Engineer: An arginine stands out from a helix in this site, with the binder's tyrosine, aspartate and glutamate gathered around it. The target is a DUF4031 domain-containing protein from Micrococcales.

Its sequence is: MTVYVDNFMVRADVPHGGRVVRGRWCHMTADTRAELDAMADRIGLRRQWIQHPGTWKEHYDVTLTKRAAAVRAGAVEIDLSQAVELYRRKRAGVDGAPPSADAPAETIF

The starting minibinder, 73 residues long, is: ESLREIFDRAKEYMLAYDATDSERAAREFARLLERIQRIAQADPGNESAQRAHRFFVGFITGGPRPDEEKIFQ

In silico complex, binder last:
Amino acid sequence: MTVYVDNFMVRADVPHGGRVVRGRWCHMTADTRAELDAMADRIGLRRQWIQHPGTWKEHYDVTLTKRAAAVRAGAVEIDLSQAVELYRRKRAGVDGAPPSADAPAETIF
Amino acid sequence: ESLREIFDRAKEYMLAYDATDSERAAREFARLLERIQRIAQADPGNESAQRAHRFFVGFITGGPRPDEEKIFQ
């Protein structure tokens, strides 16, 4: 079971009550949807906040506070290069040709 | 090297990665995006850097991104 949190920290300014509330946002994804949703439950995210469900891009947006909670609960921190490679591998698995008989043994038994 | 030059090179590798799924193109794209991220983080008032960062993060994550023509306005 592996859940990942990136370090993108995209700044978003949110107007609230006449003030701008600034946040830095990272992204949380996982090897499987079930693992992703379980971590979201654990750290207090609502499941309807998932982005792009059912696709290789599925993830939750996390504030730095929720990111830290995920790490305390066992999520693996990844840098930008690791994140890009993770999404590349997920996309290739969805958009690639049907598996061939000589595919590497990733053993799904 | 200017932010526009870094952006143009990152876009070239992004498009190559998008077209070919190349590990090397993805790695080079990520390297240039790390530079953009550092520029944006070092200078929150640099709106071109903020928009460039959001543009490429939006490509990766499927999130909203600014129009390319507006990044350096």

How do they meet?

Analyst: That arginine is R88. The binder's first two helices lie against it and the target's L80, S81, V84 and R91, while the third covers target F8 and V10. Nothing here is measured: the structures and the effects on binding are all computed. Each round is compared with the reference, meaning the best design so far.

Engineer: Take D21E first. The binder's loop residue D21 has a backbone hydrogen bond with target R88. What happens?

Analyst: Predicted binding is reduced. E21 lies against target R91 and forms a salt bridge there instead. The extra methylene may suit this loop poorly, even with the charges paired.

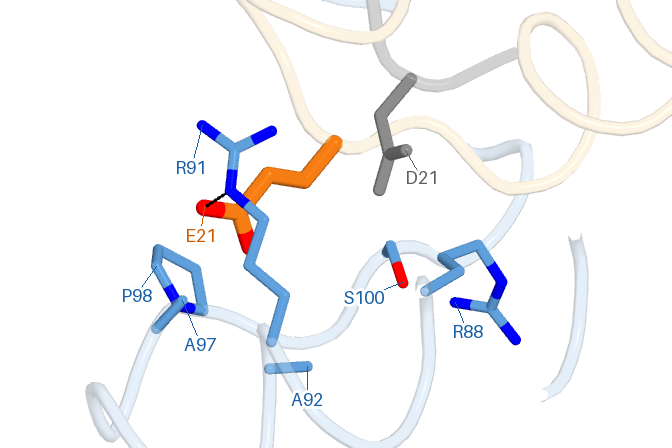
D21E near target R88, R91 and A92, with the old side chain gray, the new one orange and target residues blue. These views use one predicted model apiece and draw its polar contacts as dashes; the text counts only contacts that most of the models share.

Engineer: What about Y17D? That tyrosine, in the binder's first helix, rests against target R88.

Analyst: Predicted binding is greatly reduced, and the variant cannot be placed reliably. An aromatic ring offers arginine a broad surface, which a small carboxylate probably cannot replace.

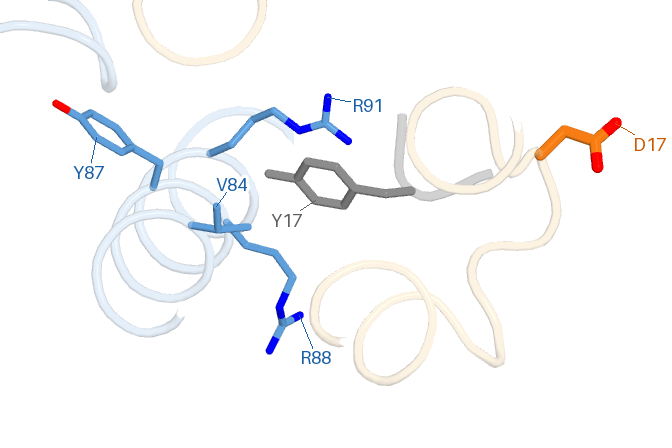
Y17D laid onto the reference's pose, beside target V84, Y87, R88 and R91.

Engineer: And E23D? Binder E23 touches target R88 but sits near target E85, another negative charge.

Analyst: This leaves predicted binding reduced. Binder D23 and D21 both gain salt bridges to R88, while binder E34 loses contact with target L80. Those contacts don't clearly explain the decline.

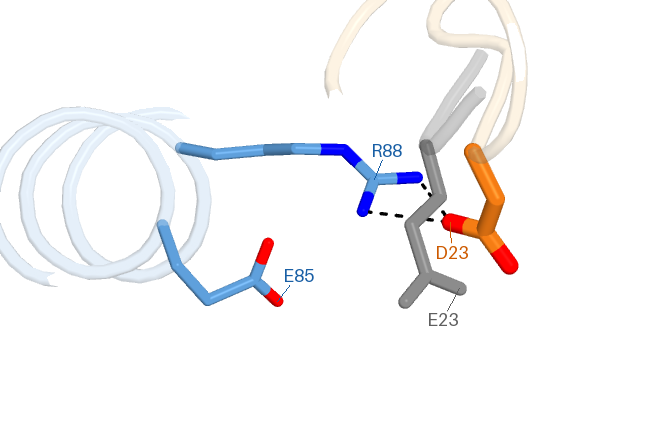
E23D beside target E85 and R88.

Engineer: Next come D18T and Q37L together. Binder D18 has a salt bridge and a backbone hydrogen bond with target R91, and binder Q37 touches target F8 and L80.

Analyst: The pair brings a large reduction in predicted binding, with no dependable arrangement of the complex. Lost polar interactions could be responsible, but neither change can be singled out.

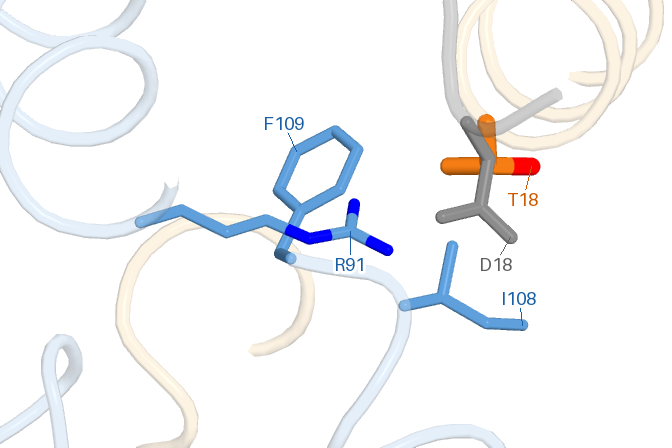
D18T with target R91, I108 and F109.

Engineer: Suppose Y17D is paired with Q41H. Binder Y17 leans on target R88, whereas binder Q41 only grazes target F8 and M9.

Analyst: Predicted binding is sharply reduced, and the binder's placement is uncertain. Y17D does that alone, so this round says little about the histidine.

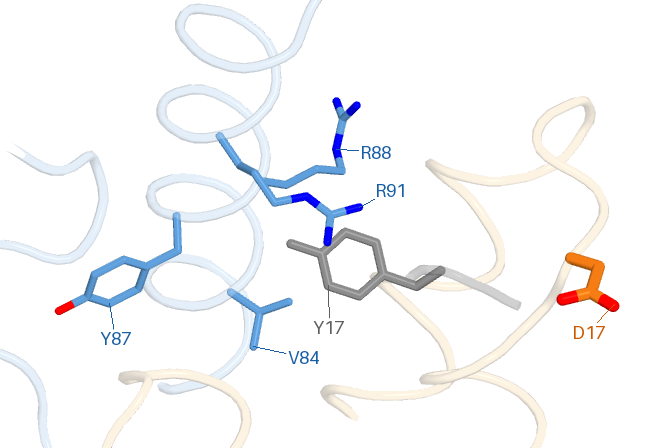
Y17D superimposed on the reference's pose, near target V84, Y87, R88 and R91.

Engineer: How does E34M fare? In the binder's second helix, E34 touches target L80, hydrogen bonds to S81 and lies close to the acidic D79.

Analyst: Predicted binding is greatly improved, and this becomes the reference. M34 fits against all three target residues. Methionine probably relieves the charge repulsion while covering L80 with a flexible, nonpolar chain. Elsewhere, binder Q37 and F59 gain hydrogen bonds with target N7 and K57 respectively, though some packing at target F8 and V10 is lost.

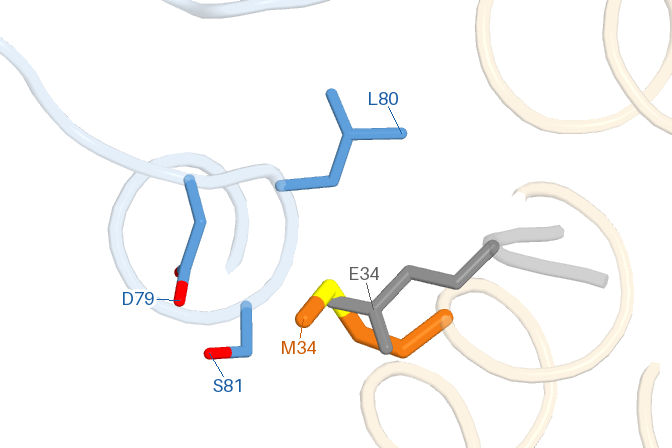
E34M beside target D79, L80 and S81.

Engineer: Then P64K? This binder loop proline contacts T107 and F109 at the target's C-terminal end.

Analyst: It gives strongly reduced predicted binding. K64 finds no lasting partner, and binder Q37 loses its bond to target N7. Proline may supply both a nonpolar surface and a stiffness that lysine lacks.

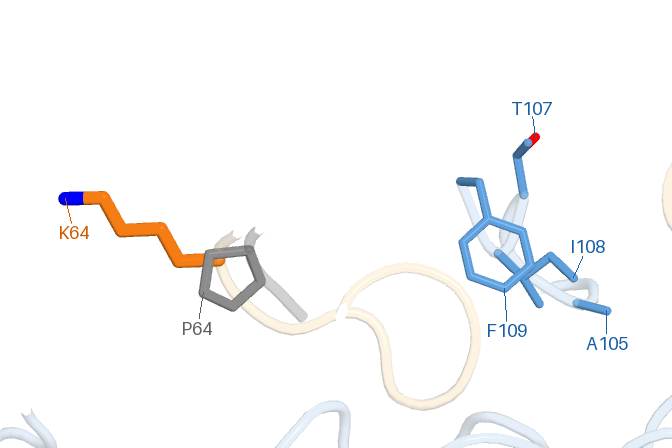
P64K near target A105, T107, I108 and F109.

Engineer: Consider R54Y with V57L, in the binder's third helix. R54 touches target V10 and hydrogen bonds to the backbone of R11, while V57 meets target F8 and L80.

Analyst: Predicted binding is greatly reduced, and there is no trustworthy pose to read contacts from. The ring or the larger leucine might crowd this surface, but their effects aren't separable.

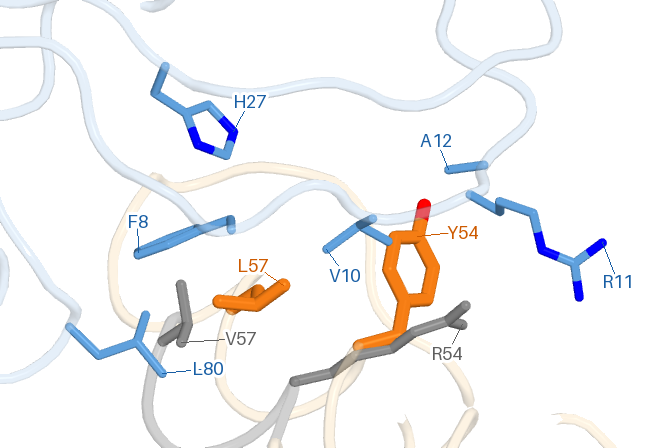
R54Y and V57L with target F8, V10, R11 and L80.

Engineer: What does D21N do? In the current reference, binder D21 only brushes target R88, R91 and A92.

Analyst: Predicted binding is improved, so D21N joins E34M in the reference. N21 hydrogen bonds to the backbone of R88 and nestles against R88 and R91. Binder Y17 gains a backbone bond with R91, although binder D18 loses its salt bridge there. Asparagine keeps aspartate's length and adds a hydrogen bond donor, which likely suits the target's backbone.

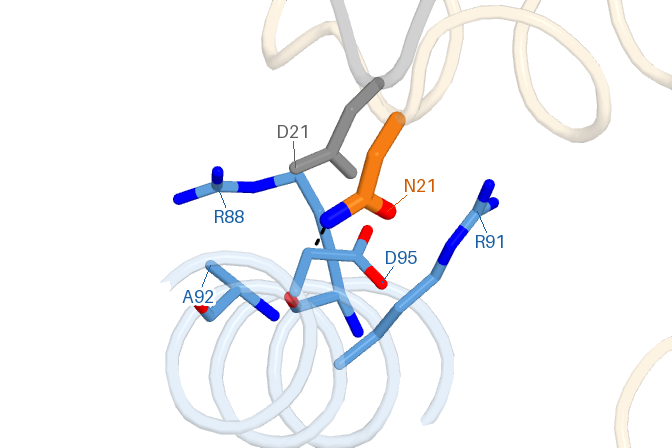
D21N among target R88, R91, A92 and D95.

Engineer: And N21Q, replacing that asparagine where it meets target R88 and R91?

Analyst: The reduction in predicted binding is large. Q21 keeps only the R91 contact, and binder Y17 and D18 lose their backbone bonds with R91. Since glutamate also fares worse than aspartate here, length looks like the problem.

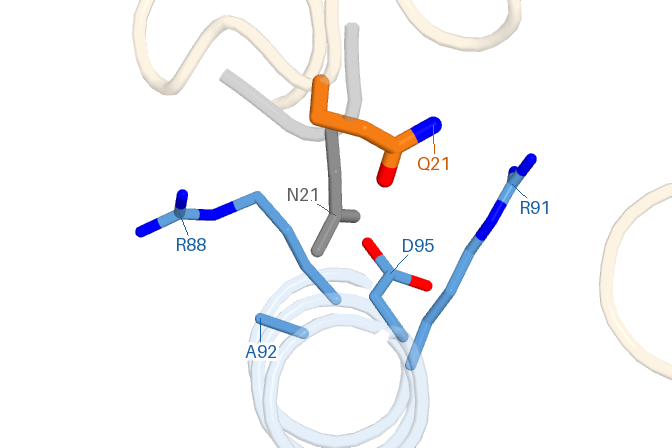
N21Q among target R88, R91, A92 and D95.

Engineer: How about D18E with E23A? Binder D18 has a backbone hydrogen bond with target R91, and binder E23 rests on target R88.

Analyst: Predicted binding is essentially unchanged, so the reference stays. E18 and A23 keep those same contacts. Neither seems to require the original side chain, though the two changes could offset each other.

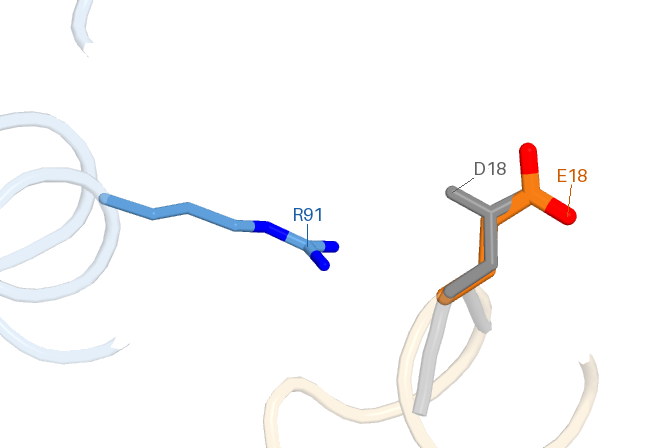
D18E beside target R91.

Engineer: Now H53M with V57L. Both binder residues touch target F8, and V57 also reaches target L80.

Analyst: Together they leave predicted binding greatly reduced. M53 merely skims L80, L57 meets target F8 and V10, and binder I60 loses contact with target V84. The third helix may sit less well. Both variants containing V57L fare badly, but it never appears alone.

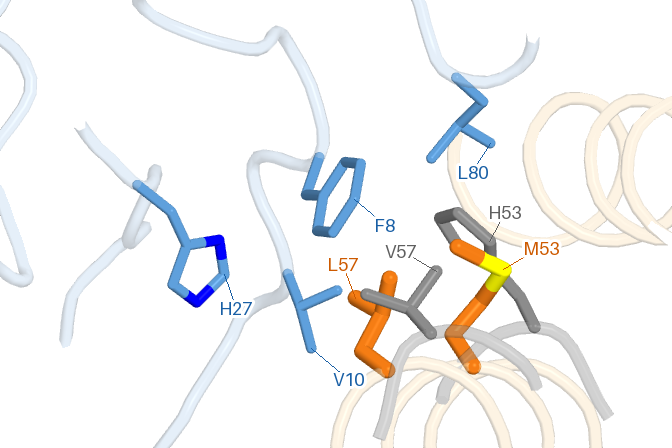
H53M and V57L with target F8, V10, H27 and L80.

Engineer: What follows from L33A with R54A? Binder L33 contacts target L80, and binder R54 contacts target V10.

Analyst: Predicted binding is improved, and both changes enter the reference. A33 still reaches L80, while A54 hardly meets V10. Binder Y17 gains contact with target V84, and binder E47 forms a salt bridge with target R11. Smaller side chains may let the helices settle differently, and removing a positive charge near R11 may help. The credit belongs to the pair.

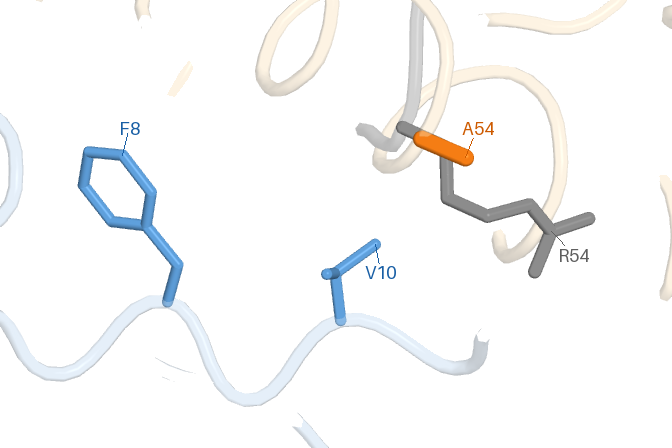
R54A near target F8 and V10.

Engineer: And A30V with Q37R? Binder A30 sits against target S81 and V84. Binder Q37 touches target L80 and hydrogen bonds to N7 at both backbone and side chain.

Analyst: Here predicted binding is sharply reduced. V30 keeps its neighbours, but R37 retains only the bond to the N7 backbone. Binder A26 and F29 lose contact with target R88 and V84 respectively. Added bulk at either position may displace the second helix.

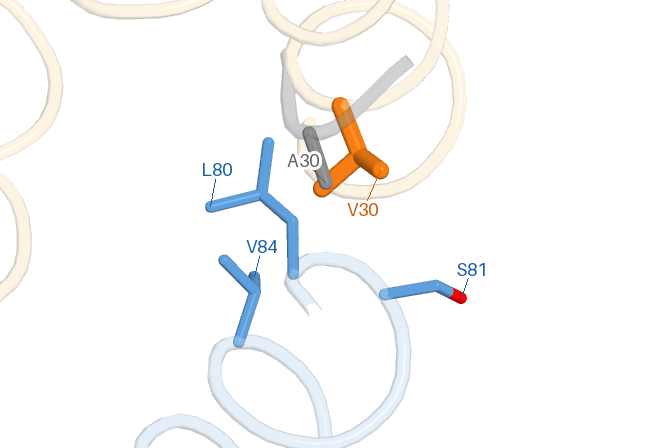
A30V beside target L80, S81 and V84.

Engineer: What about Q41L? Binder Q41 makes only glancing contact with target N7 and F8.

Analyst: Predicted binding stays about the same, and the change isn't kept. L41 reaches target M9, and binder Q37 gains a hydrogen bond to the backbone of F8. This position may be too peripheral to matter much.

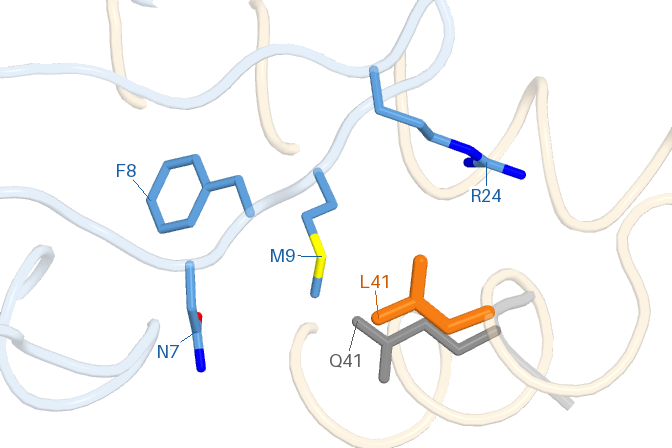
Q41L with target N7, F8, M9 and R24.

Engineer: And A26D, where the binder's alanine lies against target R88?

Analyst: Predicted binding is reduced. D26 forms a salt bridge with R88 and also touches target V84, while binder Y17 loses its V84 contact. A carboxylate beside that nonpolar residue may cost more than the charge pair returns.

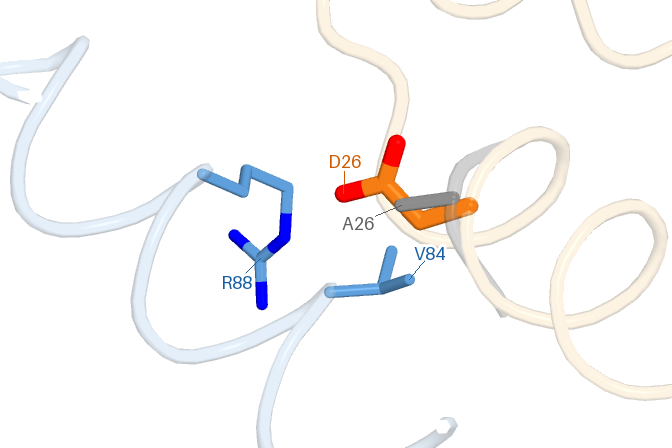
A26D beside target V84 and R88.

Engineer: Which design comes out best overall?

Analyst: The one carrying D21N, L33A, E34M and R54A. Its predicted binding is greatly improved over the start, and its interface is modelled with confidence.

Its sequence is: ESLREIFDRAKEYMLAYDATNSERAAREFARLAMRIQRIAQADPGNESAQRAHAFFVGFITGGPRPDEEKIFQ

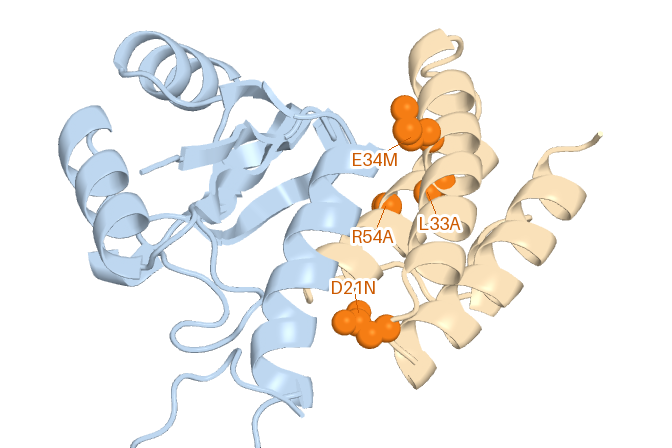
The whole final complex, target pale blue and binder pale orange, with side chains that differ from the start as orange spheres.

Engineer: So what does this target want from a binder?

Analyst: Along the target's helical face, the predictions favor methionine over glutamate at binder position 34, against target D79, L80 and S81. Around target V84, R88 and R91, they favor the binder's aromatic Y17 and a short, neutral hydrogen bond donor at 21. Alanine suits binder position 26, and the best design also has it at 30, 33 and 54, though that evidence comes from paired changes.

The same caution applies to keeping binder Q37, which bonds to target N7, and binder H53 and V57, which cover target F8 and V10. Binder I60 and T61 also meet F8 but are never varied, and proline is preferred to lysine at 64.

The predictions disfavor longer side chains at binder position 21 and aspartate at 17, 23 or 26. The target's arginines invite acidic partners, yet the variants that add salt bridges to R88 or R91 all have reduced predicted binding. Close fit and backbone hydrogen bonds appear to count for more.